# Side-chain changes in a minibinder against a Lachnospiraceae DUF7768 protein

The starting design was a 79-residue minibinder with this sequence: SEAKAKQEKKDTAKEAEYLRVFKNFDKMIARLQRKVDAETSGRDKERLRKQRQRIIEKREIAAEQFPEFLAARAAYRAQ

Its target was a DUF7768 domain-containing protein from Lachnospiraceae: MQSKLCYICSPYRGDIERNTEYARELTRIALDCGYTPITPHLYLTQVLNEEDQEQREKGMAAGTELLKHCRYIFIGSRYGISEGMLAEIQIALEEGITELAQEKGGLVEVYGGQQA

The two are predicted to dock like this:
């Protein structure tokens, strides 16, 4: 049975209110398309102080573990690609995680992912 | 003024992060090119080329969405 877990990759630091609303938007899109979204910075940041380097590292490590269990990654680049996002993209590439891209009619797999 | 100086420090820090992102994109693209060059299977070589192209496209998306940093990117690449 193929996993439907989809990591939502989008920025957090900077304009936090804007970025959080965008992450909610991406999460909803993945959910409406039949995937199970994993969006760590919607909840890990509620219990971690991102300005504390040790806590930030814990959040990143937890997010990495979650990413490695996902079959898919959905990358929201509307507001650019942060350092954290690029690190996640590199992990997805190394782990063979399939990128989903938003197109008319929903999400589609793009090249670089695993084939069935 | 102090307000102007504080804003300039924030702009400088954001530009530095942007440059680190492009440096890391370039490293990833170069690593993928080395993998392409080393690969002997035509099918696997083409897969690696497509992965490299997808990363290039994301780098260009980042550049187009933050045009205020294009001069900094150009200065980095001229090194």
């Amino acid at each position: 049975m193929q996993s439907k877990l989809c990591y939502i990759c989008s920025p957090y630091r900077g304009d936090i209110e804007r970025n959080t609303e965008y992450a909610r938007e991406l999460t909803r899109i993945a959910l409406d398309c039949g995937y199970t979204p994993i969006t760590p910075h919607l909840y890990l940041t509620q219990v971690l102080n991102e300005e504390d380097q040790e806590q930030r590292e814990k959040g990143m490590a937890a997010g990495t573990e979650l990413l490695k269990h996902c079959r898919y990654i959905f990358i929201g680049s509307r507001y650019g690609i942060s350092e954290g996002m690029l690190a996640e993209i590199q992990i997805a590439l190394e782990e063979g995680i399939t990128e989903l891209a938003q197109e008319k009619g929903g999400l589609v797999e793009v090249y670089g992912g695993q084939q069935a | 003024s102090e307000a102007k100086a504080k804003q300039e420090k924030k702009d400088t820090a954001k530009e530095a992060e942007y440059l680190r992102v492009f440096k890391n994109f370039d490293k990833m693209i170069a690593r993928l090119q080395r993998k392409v060059d080393a690969e002997t299977s035509g099918r696997d070589k083409e897969r690696l080329r497509k992965q490299r192209q997808r990363i290039i496209e994301k780098r260009e998306i980042a550049a187009e969405q933050f045009p205020e940093f294009l001069a900094a990117r150009a200065a980095y690449r001229a090194q």

Every structure and outcome described here was computed, and none was measured.

Two binder helices formed the interface. On helix 1, E17, R20 and V21 gathered around target E83, while F25 and M28 covered target I81, L86 and Q90. On helix 2, K50, Q51 and I55 lay along a surface that included target L93 and Y111. Binder R54 and K58 both formed salt bridges with target E99, and binder Q65 reached the target loop around R78 and G80. Each mutant was compared with the baseline, the best design up to that point.

## 1. F25M

Binder F25, on helix 1, rested against target I81 and L86. Predicted affinity rose with methionine there, and the mutant became the baseline. M25 kept both contacts, and binder Q51 gained one with target Y111. A flexible nonpolar chain may have fitted this aliphatic patch better than a rigid ring.

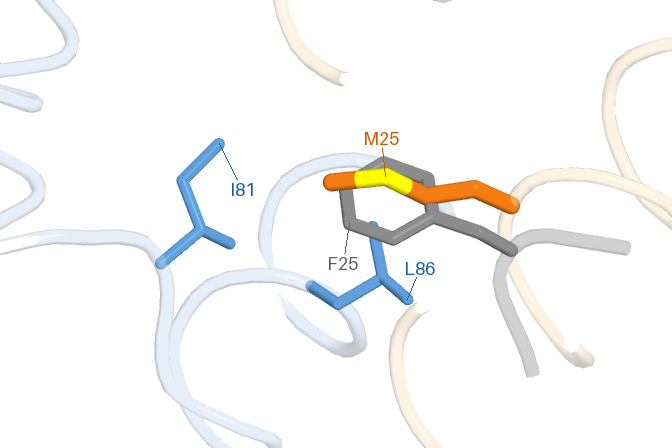
F25M is shown with the old side chain in gray, the new one in orange, and target I81 and L86 in blue. Only one of the repeated predictions is pictured each time, with dashes for its possible hydrogen bonds; the text counts only contacts that most of the models share.

## 2. Q51Y/F66E

On binder helix 2, Q51 touched target L93 and Y111, and F66 touched target G80. Predicted affinity fell sharply, and the mutant could not be placed reliably on the target. Crowding by tyrosine or a new charge beside the loop could have been responsible.

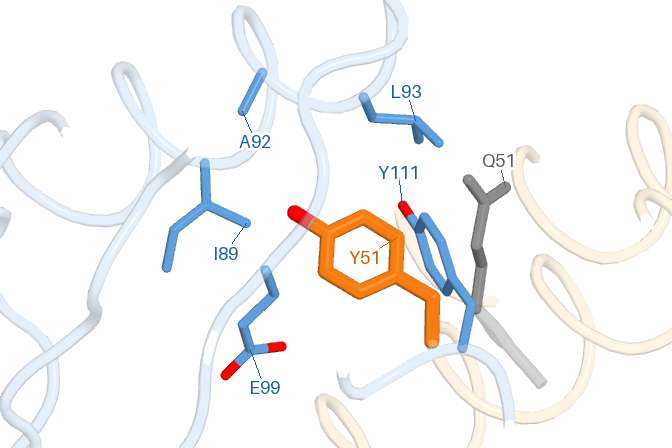
Q51Y is shown among target I89, A92, L93, E99 and Y111.

## 3. E17K/R20H

Binder E17 hydrogen-bonded to the backbone of target E83 despite their like charges, and binder R20 formed a salt bridge with the same glutamate. Changing both brought a large fall in predicted affinity and left the binding mode uncertain. Histidine is shorter than arginine and mostly neutral, so the bridge may have been lost without lysine replacing it.

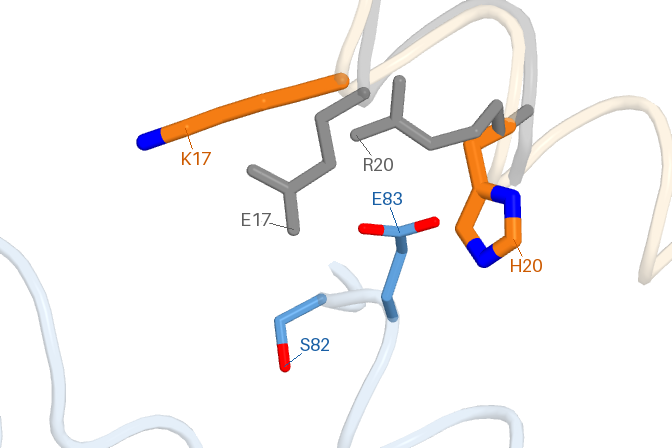
E17K/R20H is overlaid on the baseline pose beside target S82 and E83.

## 4. N24H/F66W

Binder N24, on helix 1, grazed target L86, while binder F66 lay against target G80. Predicted affinity fell. H24 settled against target L86 and hydrogen-bonded to target Q90, but W66 held no lasting contact. A poor fit of the larger ring may have outweighed the gains, though neither change was tested alone.

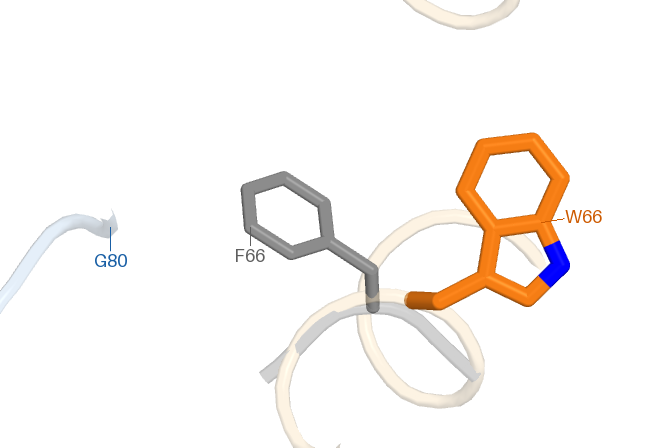
F66W appears next to target G80.

## 5. V21E

Binder V21 sat against target E83. With glutamate in its place, predicted affinity fell steeply, and no dependable pose emerged. The likely cause was a longer, negative side chain in a snug spot already close to target E83 and binder E17.

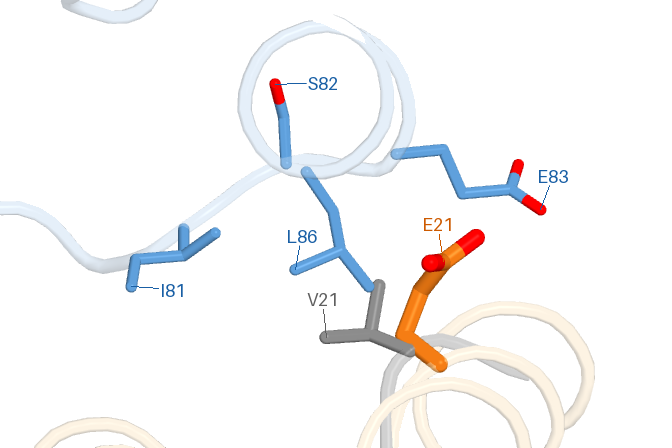
V21E is laid onto the baseline pose with target I81, S82, E83 and L86.

## 6. Q51F/R54P

Binder Q51 met target L93 and Y111, and binder R54 paired with target E99 while leaning on target V110. A large fall in predicted affinity followed, with no trustworthy contacts to inspect. Proline probably disturbed helix 2, although a ring at position 51, as in mutant 2, may also have fitted badly.

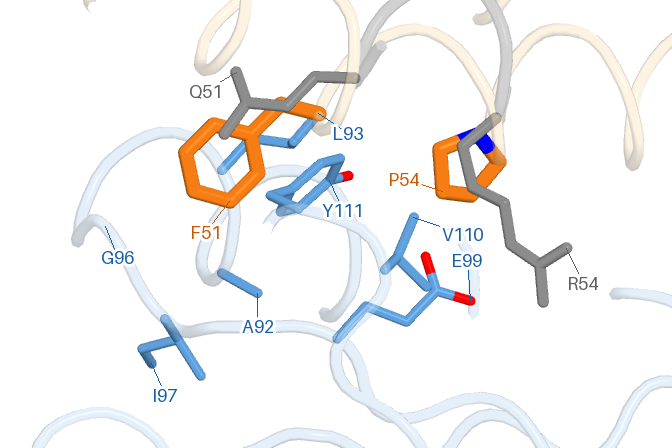
Q51F/R54P is superimposed on the baseline pose near target L93, E99, V110 and Y111.

## 7. M25N/R54F

Binder M25 covered target I81 and L86, and binder R54 spanned target E99 and V110. Predicted affinity fell far below the baseline, and the binder's placement was unresolved. Both changes plausibly mismatched their surroundings, putting a polar amide on a nonpolar patch and a hydrophobic ring beside a carboxylate.

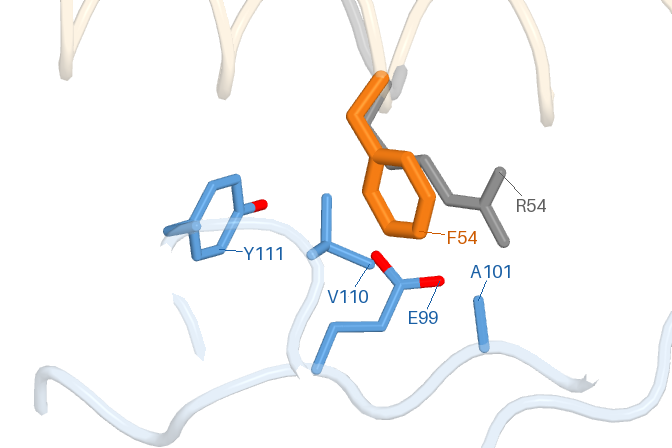
R54F is set on the baseline pose with target E99, A101, V110 and Y111.

## 8. V21L/N24I

On binder helix 1, V21 contacted target E83 and N24 brushed target L86. This pair lowered predicted affinity greatly and gave no reliable complex. There may have been little room for added bulk here, but the responsible change could not be identified.

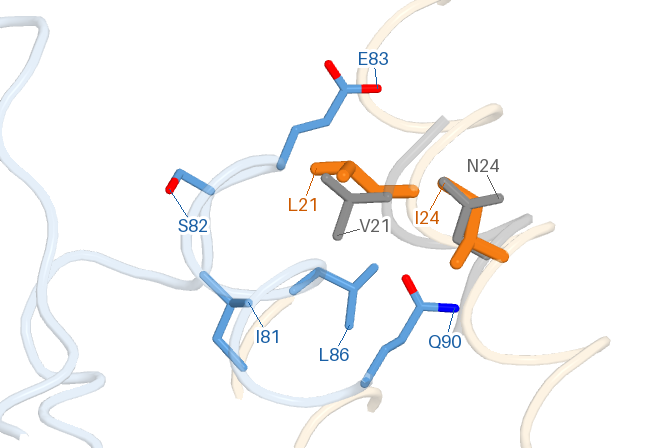
V21L/N24I is shown with target I81, S82, E83, L86 and Q90.

## 9. I55F/Q65E

Binder I55 rested on target L93, and binder Q65 hydrogen-bonded to the backbone of target S77, R78 and G80. Predicted affinity fell heavily. F55 touched target I89 instead, E65 lay against target R78, and binder R54 lost its close packing with target E99. The ring may have shifted helix 2, or the loop may have accepted a carboxylate poorly.

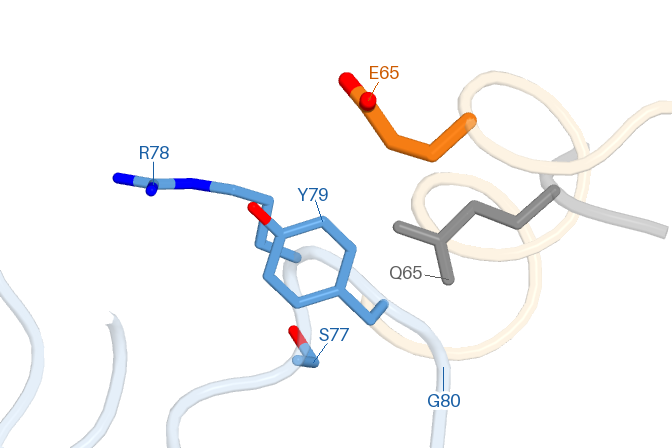
Q65E is shown beside target S77, R78, Y79 and G80.

## 10. R31K/Q65L

Binder R31, on helix 1, only just reached target Q90, while binder Q65 hydrogen-bonded to the target loop. Predicted affinity rose, and both changes joined the baseline. K31 remained at the margin of Q90, whereas L65 traded the hydrogen bonds for contact with target Y79. That nonpolar contact seemed the likelier source of the gain, though it was not isolated.

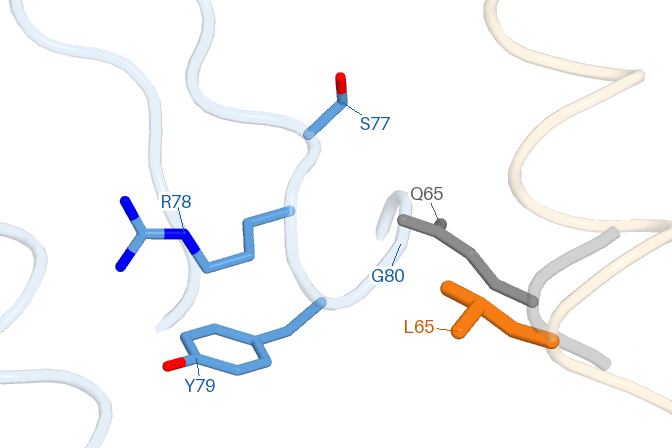
Q65L appears with target S77, R78, Y79 and G80.

## 11. E46D

Binder E46, on helix 2, had no persistent contact with the target. Shortening it left predicted affinity about level, so the baseline stood. D46 made no stable contact either, and keeping the same charge away from the interface probably altered little.

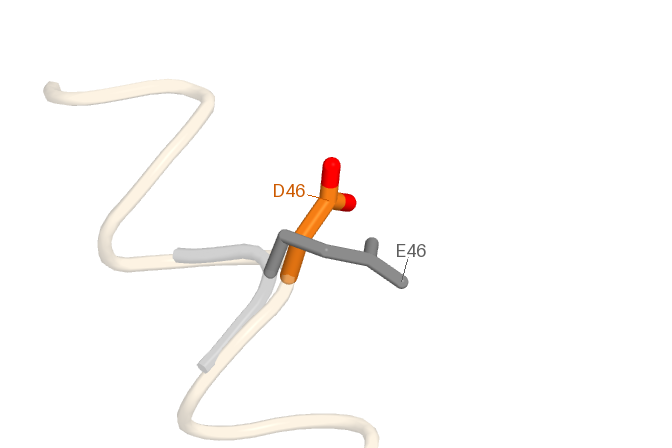
E46D is shown with no target residue near enough to draw.

## 12. L32M/K50R

Binder L32, on helix 1, skimmed target L93, and binder K50 lightly touched target V110 and Y111. Predicted affinity hardly moved, and neither change was kept. M32 made firmer contact with L93, R50 stayed peripheral, and binder V21 gained contact with target I81. Either the added packing was worth little or the two changes offset each other.

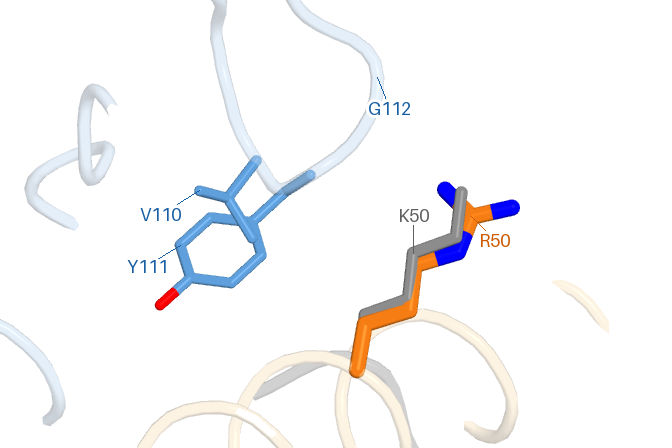
K50R is shown near target V110, Y111 and G112.

## 13. K27E/A62N

Neither K27 on binder helix 1 nor A62 on helix 2 touched the target consistently. The mutant raised predicted affinity and became the baseline. E27 remained out of contact, but N62 lay against target I81 and hydrogen-bonded to its backbone. An amide reaching farther than alanine was the likely benefit, although the charge reversal at 27 could have contributed.

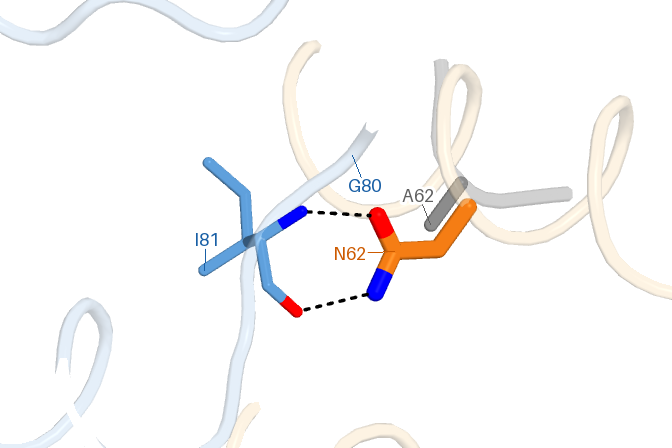
A62N is shown alongside target G80 and I81.

## 14. Q33K/E46D

Binder Q33, on helix 1, and binder E46 both lacked a regular partner on the target. Predicted affinity fell. Neither new residue gained a partner, so the contacts did not explain the result. E46D had been neutral on an earlier baseline, which pointed tentatively to Q33K or the combination.

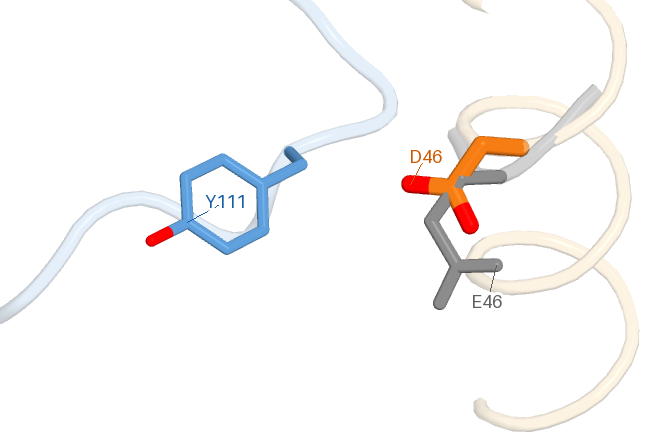
E46D is drawn with target Y111.

## 15. R43I/R54K

On binder helix 2, R43 had no sustained target contact, while R54 touched target V110 and formed a salt bridge with target E99. Predicted affinity was essentially unchanged, and the baseline was retained. I43 found no partner, and K54 still lay against both target residues without the bridge. This suggested that a long, positive side chain could suffice without that particular pairing.

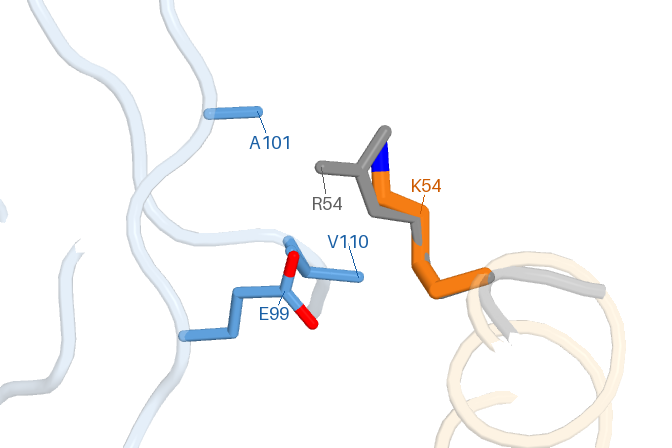
R54K is shown with target E99, A101 and V110.

## 16. E17Y/K50F

Binder E17 touched target E83 and hydrogen-bonded to its backbone, and binder K50 now rested on target Y111. The two aromatic replacements lowered predicted affinity. Y17 kept the hydrogen bond without the like charge, F50 contacted target V110 and Y111, and binder F66 regained contact with target G80. These apparently favorable contacts did not account for the fall.

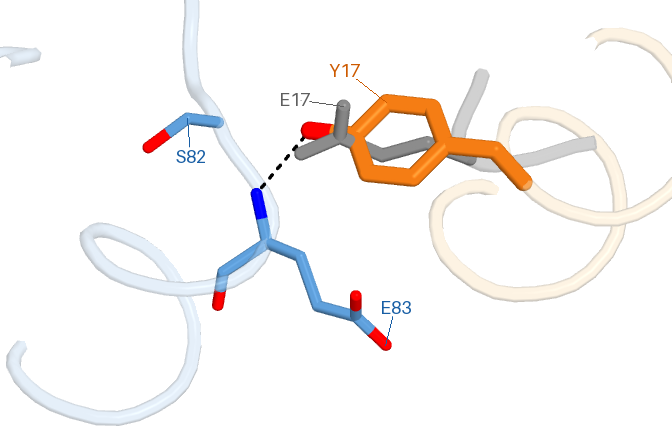
E17Y appears beside target S82 and E83.

## 17. R43K/L65F

Binder R43 lay outside the stable interface, and binder L65 leaned on target Y79. Predicted affinity held roughly steady, so neither change was carried forward. K43 stayed unengaged, while F65 spread across target R78, Y79 and G80. Leucine may already have supplied most of the useful nonpolar contact.

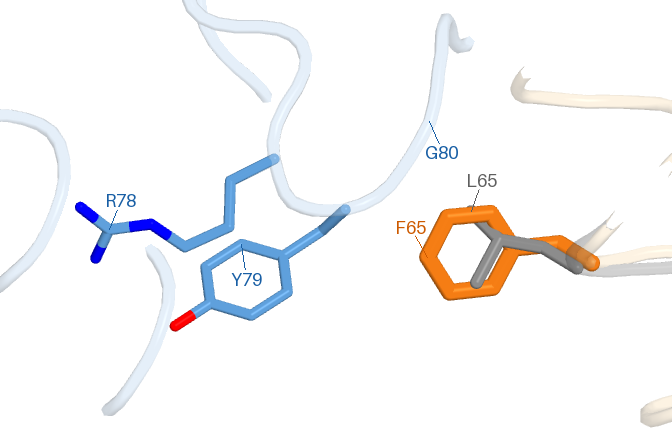
L65F is shown against target R78, Y79 and G80.

## 18. K50R

Binder K50 lay against target Y111. With arginine as the only change, predicted affinity fell, and lysine stayed. R50 touched the same tyrosine, so the contacts offered no clear reason. The broader guanidinium group may have fitted less well, a cost perhaps masked in mutant 12 by L32M or by the looser contact at position 50 in that baseline.

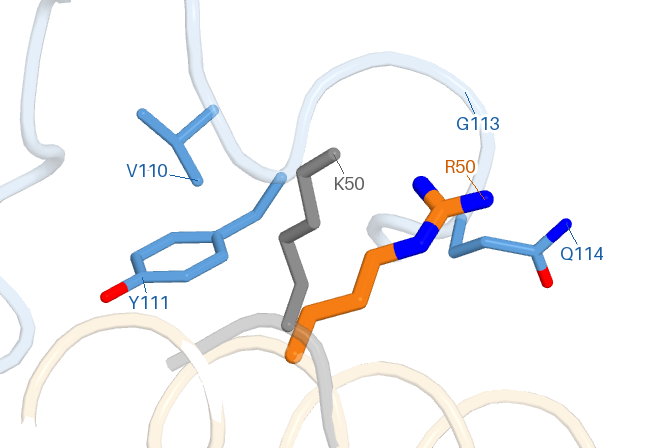
K50R is drawn with target V110, Y111, G113 and Q114.

## The best design and what the target favors

Mutant 13 ranked highest, with predicted affinity far above that of the start. It carried F25M/K27E/R31K/A62N/Q65L and had this sequence: SEAKAKQEKKDTAKEAEYLRVFKNMDEMIAKLQRKVDAETSGRDKERLRKQRQRIIEKREINAELFPEFLAARAAYRAQ

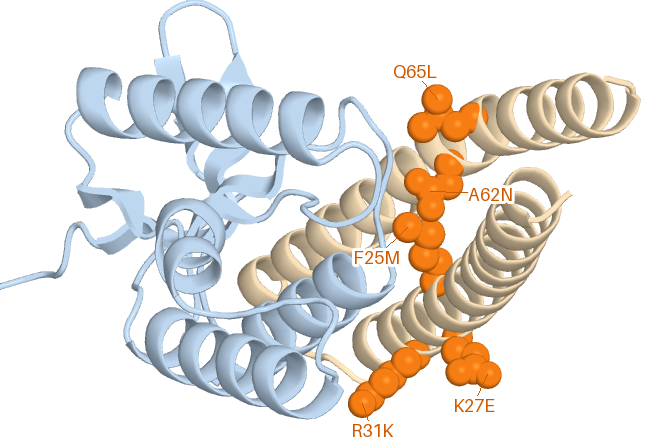
The final complex is shown with the target in pale blue, the binder in pale orange, and side chains that differ from the start as orange spheres.

On binder helix 1, the predictions favored keeping E17, R20 and a compact V21 around target E83, where they supplied a backbone hydrogen bond, a salt bridge and packing. Flexible, nonpolar methionines at binder positions 25 and 28 covered target I81, L86 and Q90, and methionine outperformed phenylalanine at 25.

On binder helix 2, they favored lysine at 50 against target Y111, glutamine at 51 against target L93, and a long, positive side chain at 54 beside target E99. Binder R47 also met target Y111, and binder K58 bridged to target E99 while lying across target I75, I81 and I89, though neither was varied. Near the target loop, the preferred designs had asparagine at 62 for the backbone of target I81, and leucine or phenylalanine at 65 for target Y79.

Single changes argued against glutamate at binder position 21 and arginine at 50. Paired changes gave less certain warnings about rings at 51 or 55, proline or phenylalanine at 54, a polar residue at 25, and acids at 65 or 66. Extra contacts alone were an unreliable guide to predicted affinity.